Engineer: The target is an HTH domain-containing protein from Actinomycetes.

Target sequence: MARPKLLTSSQLADELGISRRSVARYVQAGILVPELYTPGGQGRFDLADSKEQLRAHSRKQRED

Starting nanobody sequence: QVQLVESGGGVVQPGRSLRLSCAASGFTGINLGMGWYRQAPGKQRELVAYIIIISGYIRYADSVKGRFTISRDNSKNTMYLQMNSLKPEDTAVYYCARVNRGGGPRQYWGQGTQVTVSS

This is the structural model for those sequences.
């Protein structure tokens, strides 16, 4: 099976229906973690895992 | 001085186990997440296992699920990676990574520890 295509921050933002600034804030806040880092230090994201990371974050906030 | 120091790497036969440690020192901010990435020659640095601290979310790469376990000991500011059933494909330099909220850069990396799995 071919490896799922990893998304740039901009592509992830489009898929999630949020701004690129929001993706950047989530990464800086430790809410999202890239699946891979390019040699230039740019993150690449898996869409399904990123959705789950955001879902887990939302669930934790309701518990607090 | 802010440091992440990996240890526990080595050369082992397939099917054996290793335990990696990552000791964090000198951090004054808040730990937002920690985990392990690895990089084999000619490949990009890829996620192995990661703990997002504030949500409790733990991510494992598909290739290591069921074989590797990430854990941490907050009292020692140390994170571990238990690697069981090692395969030649796990050969790489393993890097500890941390996202920190503080006065400095947000992303930190250790210097790496070599893991070699060969018969």

Every structure and binding effect here is computed rather than measured.

The first design changes binder Asn31 to Leu in CDR1, where Asn has no steady target contact. What does that do to the predicted strength of the complex?

Analyst: Weakens it, so the starting nanobody remains the parent. Leu makes no steady contact either, and the contacts don't explain the loss.

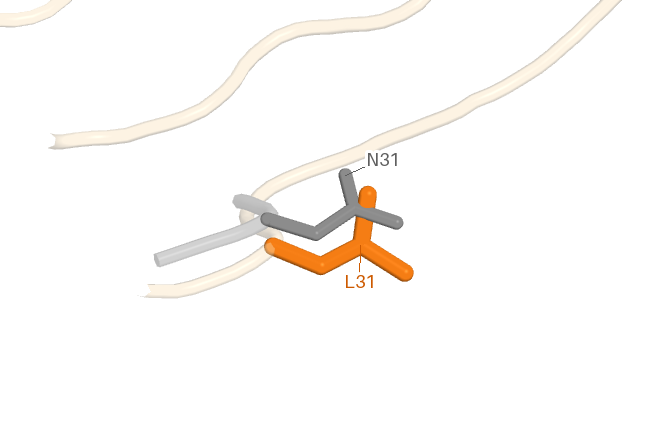
Binder Asn31 to Leu, with the old side chain gray and the new one orange; target residues, blue in close-ups, are too distant to appear. Only one of the repeated predictions is pictured each time, with dashes for its possible hydrogen bonds; some don't hold up in repeat predictions, and the text doesn't count them.

Engineer: Binder Gln107 in CDR3 hydrogen-bonds to target Tyr37. Will the target be bound less tightly after Gln107 to Tyr?

Analyst: Yes, less tightly, by prediction. No reliable binding arrangement emerges. Perhaps the bulky ring cannot reproduce the bond made by the slender Gln.

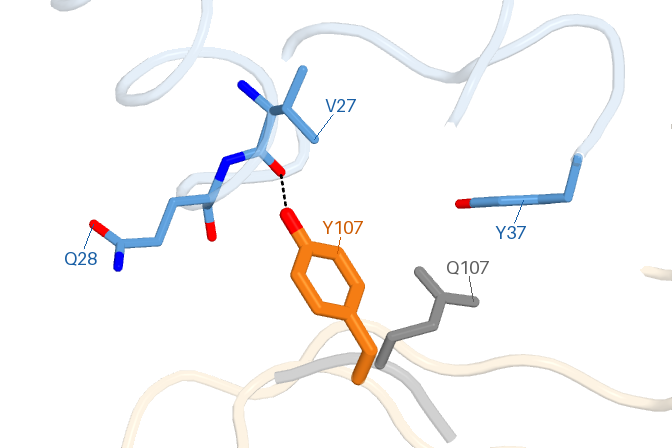
Binder Gln107 to Tyr, with target Val27, Gln28 and Tyr37.

Engineer: Binder Arg59 in CDR2 forms salt bridges with target Glu35 and Asp49. What does Arg59 to Tyr do to predicted affinity?

Analyst: Reduces it sharply, and the binder's placement becomes uncertain. A neutral ring probably cannot replace a positive charge between two carboxylates.

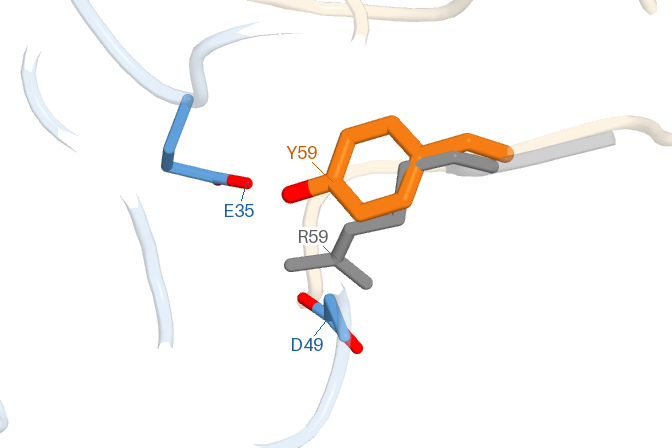
Binder Arg59 to Tyr, laid onto the parent's pose beside target Glu35 and Asp49.

Engineer: What does Arg59 to Ser, facing the same acidic pair, do to the strength of the complex?

Analyst: Greatly weakens it in the prediction, with no dependable pose. Ser is polar but uncharged, and likely too short to reach both acids.

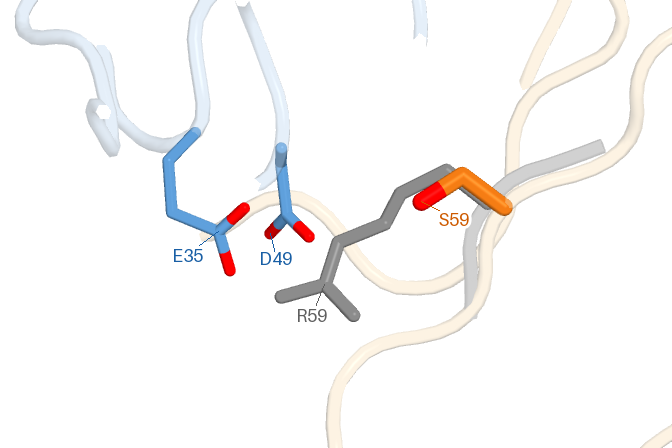
Binder Arg59 to Ser, overlaid on the parent's pose with target Glu35 and Asp49.

Engineer: Will the target be held less tightly after changing that salt-bridging Arg59 to His?

Analyst: Yes, predicted binding is far weaker, and the pose is again unsettled. His is shorter than Arg and mostly uncharged at neutral pH, so all three replacements suggest a need for reach and positive charge.

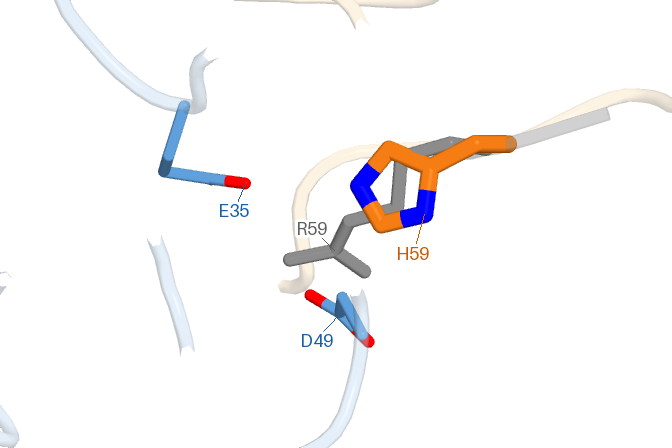
Binder Arg59 to His, placed on the parent's pose near target Glu35 and Asp49.

Engineer: Binder Ser55 in CDR2 rests against target Ala56 and His57. What does Ser55 to Asn do to affinity?

Analyst: Reduces the computed affinity. Asn touches target Lys60 instead of those two residues, which suggests the larger amide sits less snugly against this helix.

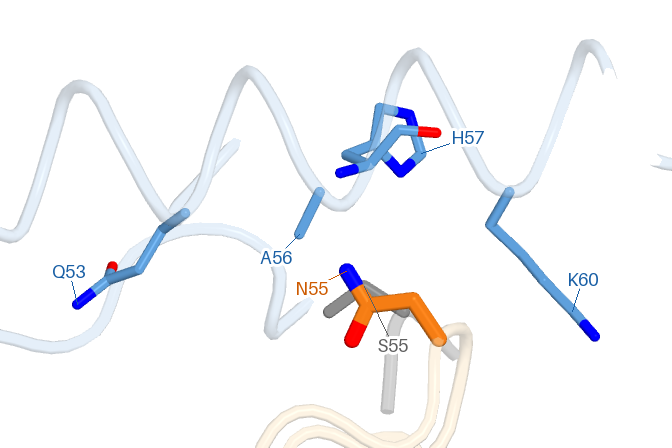
Binder Ser55 to Asn, with target Gln53, Ala56, His57 and Lys60.

Engineer: Binder Ile30 in CDR1 has no lasting contact with the target. How does Ile30 to Pro affect the modelled strength of the complex?

Analyst: Strengthens it, and this design becomes the parent. Pro has no lasting contact either, but the pose shifts. Binder Tyr57 gains a hydrogen bond to target Asp49, binder Leu32 moves from target Ala29 to Gly30, and binder Tyr37 switches its hydrogen bond from the backbone of target Pro34 to that of Glu35. Pro may act indirectly by stiffening the loop.

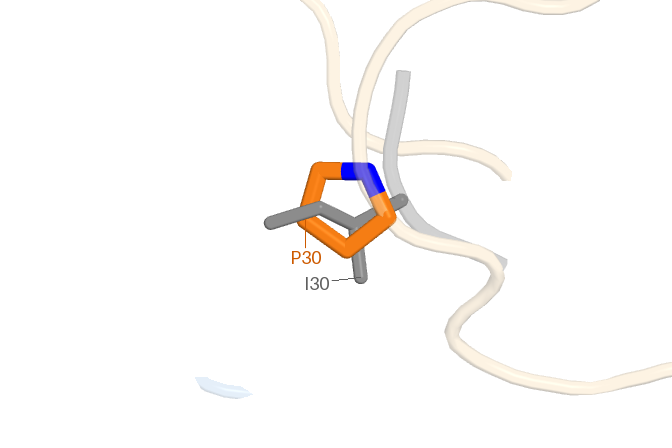
Binder Ile30 to Pro, with the old binder laid onto the new pose and no target residue near enough to draw.

Engineer: Next come binder Tyr57 to Asn and Arg59 to Gly together. In CDR2, Tyr57 bonds to target Asp49 and lies along Glu52, Gln53 and Ala56. Arg59 bridges the acidic pair, though near the target's positive Arg3. Is the target bound less tightly?

Analyst: Yes, far less tightly in the prediction, with no trustworthy pose. Losing Arg59 could account for that alone, so the cost of removing the ring is unknown.

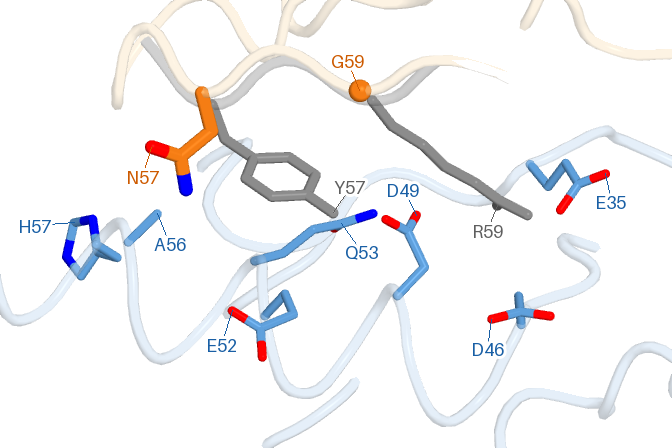
Binder Tyr57 to Asn and Arg59 to Gly on the parent's pose, with target residues including Glu35, Asp49, Glu52, Gln53 and Ala56.

Engineer: Binder Gln107 now touches target Tyr37 and hydrogen-bonds to its backbone. What does Gln107 to Ile do to expected affinity?

Analyst: Reduces it. Ile still touches that tyrosine but cannot make the bond. The pose shifts, and binder Arg101 loses a hydrogen bond to the backbone of target Gln28. Both replacements at 107 suggest that a flexible polar side chain suits it.

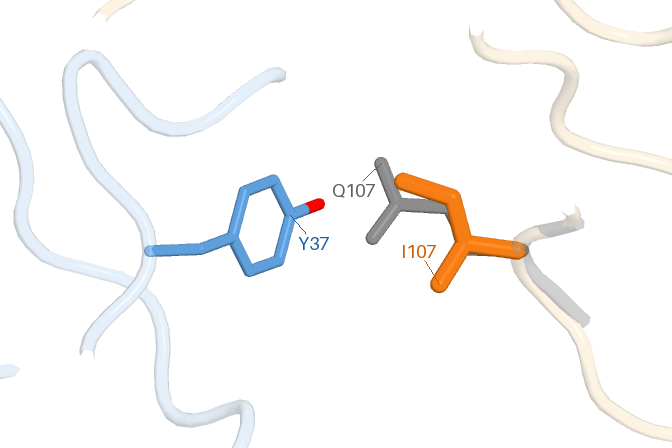
Binder Gln107 to Ile beside target Tyr37, with the old binder laid onto the new pose.

Engineer: In CDR3, binder Val99 only grazes target Val33 and Tyr37, while binder Gly102 has no steady contact. What do Val99 to Arg and Gly102 to Thr do to the strength of the complex?

Analyst: They are predicted to strengthen it, and both pass into the parent. Arg99 lies against target Val27 and Gln28 and hydrogen-bonds to the Val27 backbone, while Thr102 finds no regular partner. The pose shifts, returning binder Leu32 and Tyr37 to their starting contacts. Arg's reach is a plausible reason, but neither change is tested alone.

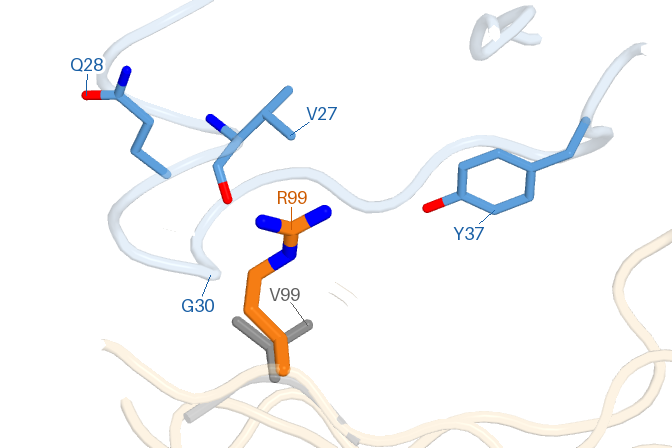
Binder Val99 to Arg with target Val27, Gln28, Gly30 and Tyr37, the old binder overlaid on the new pose.

Engineer: Binder Ser55 touches target Ala56, and binder Arg59 still pairs with target Glu35 and Asp49. Will binding be looser after Ser55 to Thr and Arg59 to Lys?

Analyst: No, about equally tight by prediction, so the parent stays. Lys keeps both salt bridges, and Thr touches target Ala56 and His57. Each seems to preserve the chemistry that matters, a long cation at 59 and a small side chain at 55.

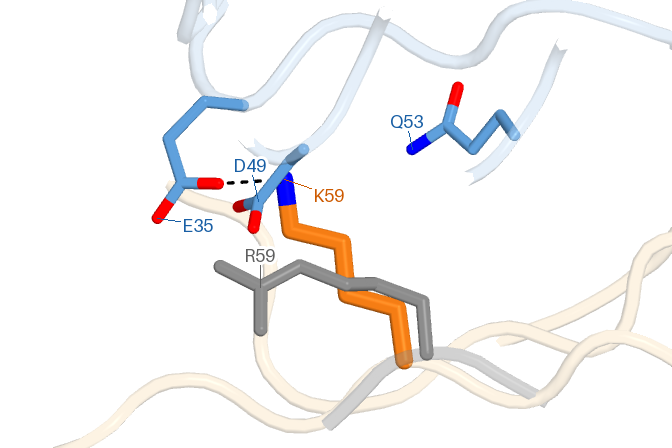
Binder Arg59 to Lys, with target Glu35, Asp49 and Gln53.

Engineer: Binder Ile52 in CDR2 nestles against target Ile31, Val33 and Gln53. What does Ile52 to Tyr do to affinity?

Analyst: Predicted affinity falls steeply, and the binder cannot be placed with confidence. The ring is probably too large for this mostly hydrophobic spot.

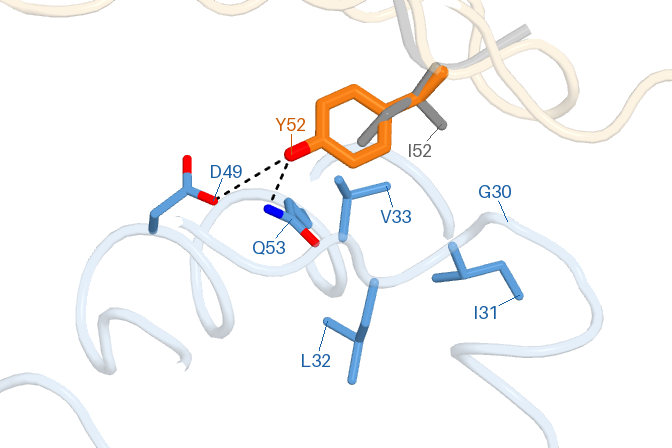
Binder Ile52 to Tyr, with target residues including Ile31, Val33 and Gln53.

Engineer: Back at the contact with target Ala56, what does binder Ser55 to Asp do to the computed strength of the complex?

Analyst: Weakens it greatly, although Asp hydrogen-bonds to the backbone of target His57 and touches Lys60. Like Asn, it gives up target Ala56. Binder Gln44 and Leu47 also lose their contacts with target Pro39 and Val33, respectively. New hydrogen bonds, here and elsewhere, apparently don't repay the disturbed packing.

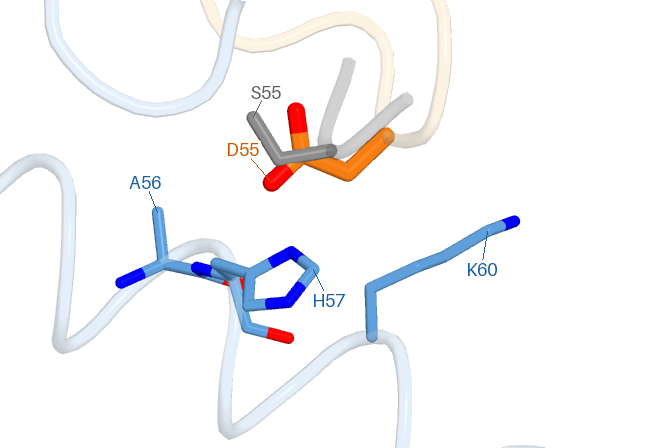
Binder Ser55 to Asp, with target Ala56, His57 and Lys60.

Engineer: Binder Pro105 in CDR3 leans on target Gln28. Will the target be bound less tightly after Pro105 to Gly?

Analyst: No, more tightly in the model, making this the parent. Gly only brushes target Gln28, and binder Gln107 gains a hydrogen bond to target Tyr37. Binder Ile52 loses touch with target Ile31, as does binder Ile54 with target His57. A smaller, more flexible residue may let CDR3 settle better.

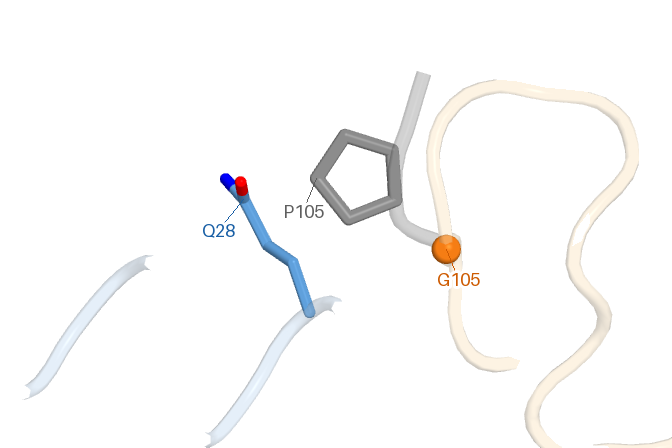
Binder Pro105 to Gly, beside target Gln28.

Engineer: Given that faint contact with target Gln28, what does binder Gly105 to Ile do to predicted affinity?

Analyst: Reduces it by a large margin. Ile presses on target Gln28, the binder's Ile52 and Ile54 contacts return, and its Gln107 bond disappears. This resembles the Pro arrangement and suggests that bulk here hinders the loop.

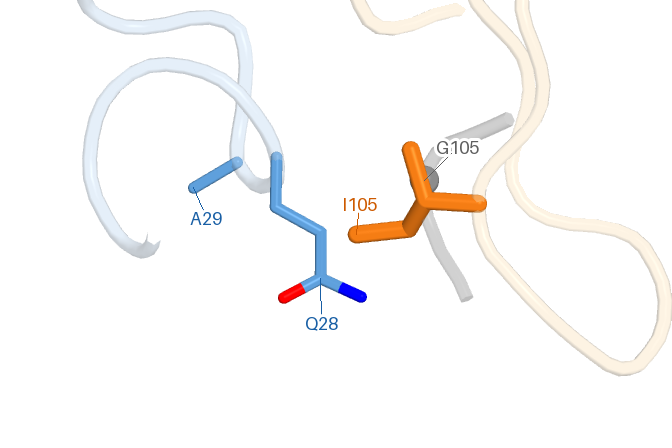
Binder Gly105 to Ile, with target Gln28 and Ala29.

Engineer: Neighboring binder Gly104 also just skims target Gln28. What does Gly104 to Leu do to the strength of the complex?

Analyst: Nothing notable in the prediction, so the parent keeps Gly. Leu hardly meets the target either, and probably points away from the interface.

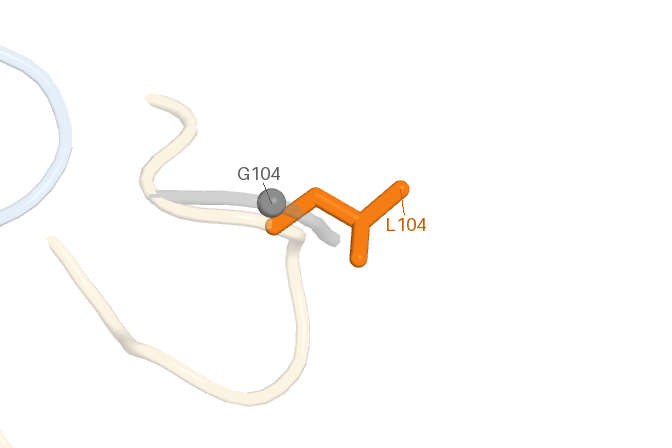
Binder Gly104 to Leu, with no target residue close enough to show.

Engineer: Binder Tyr57 bonds to target Asp49 and covers Glu52, Gln53 and Ala56, while binder Gly105 grazes target Gln28. Will the target be held less tightly after Tyr57 to Asp and Gly105 to Arg?

Analyst: Yes, far less tightly, as modelled. The pose shifts, with Asp57 bonding to the backbone of target Tyr37 and Arg105 forming a salt bridge with target Asp49. Binder Arg59 loses its bridge to target Glu35, and binder Gln107 its bond to target Tyr37. Repulsion from the acidic helix, bulk at 105 or both could be responsible.

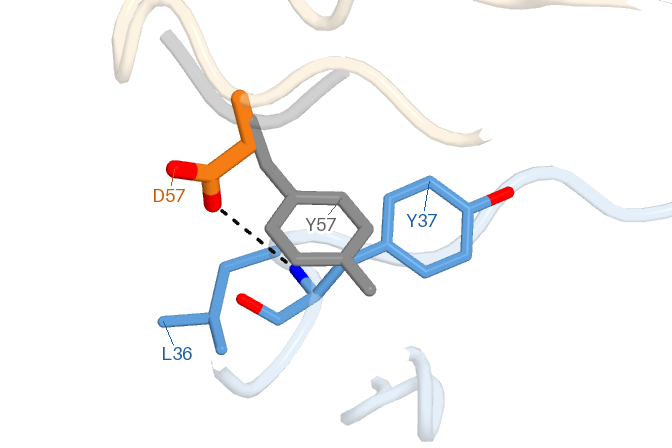
Binder Tyr57 to Asp with target Leu36 and Tyr37, the old binder laid onto the new pose.

Engineer: Which design is best overall?

Analyst: The one carrying Ile30 to Pro, Val99 to Arg, Gly102 to Thr and Pro105 to Gly. It is predicted to bind far better than the start, with a confidently modelled interface.

Final sequence: QVQLVESGGGVVQPGRSLRLSCAASGFTGPNLGMGWYRQAPGKQRELVAYIIIISGYIRYADSVKGRFTISRDNSKNTMYLQMNSLKPEDTAVYYCARRNRTGGGRQYWGQGTQVTVSS

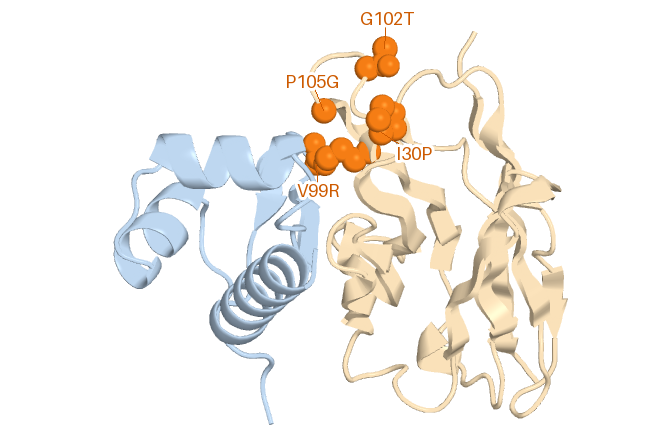
The whole final complex, with the target pale blue, the binder pale orange and side chains that differ from the start as orange spheres.

Engineer: What does this target want from a binder?

Analyst: In CDR2, the predictions favor a long positive side chain at 59 for target Glu35 and Asp49: Arg, or apparently Lys. They favor a compact hydrophobe like Ile at 52 and a small residue at 55 that stays against target Ala56. Binder Tyr57 lines that same helix, though it is never changed alone.

Along the target's strand, binder Arg45 and Leu47 make backbone hydrogen bonds to target Tyr37 and Glu35, supported by binder Tyr37, Gln44 and Trp109. These framework positions go untested. In CDR3, the predictions favor Gln107 bonding to target Tyr37, Gly at 105, and Arg99 reaching the target's Val27 backbone, judged only alongside Thr102. Binder Pro30 seems to help from outside the interface.

They disfavor removing the charge at binder position 59, Tyr at 52, Asn or Asp at 55, Tyr or Ile at 107, and bulk at 105, even when the replacement makes new contacts.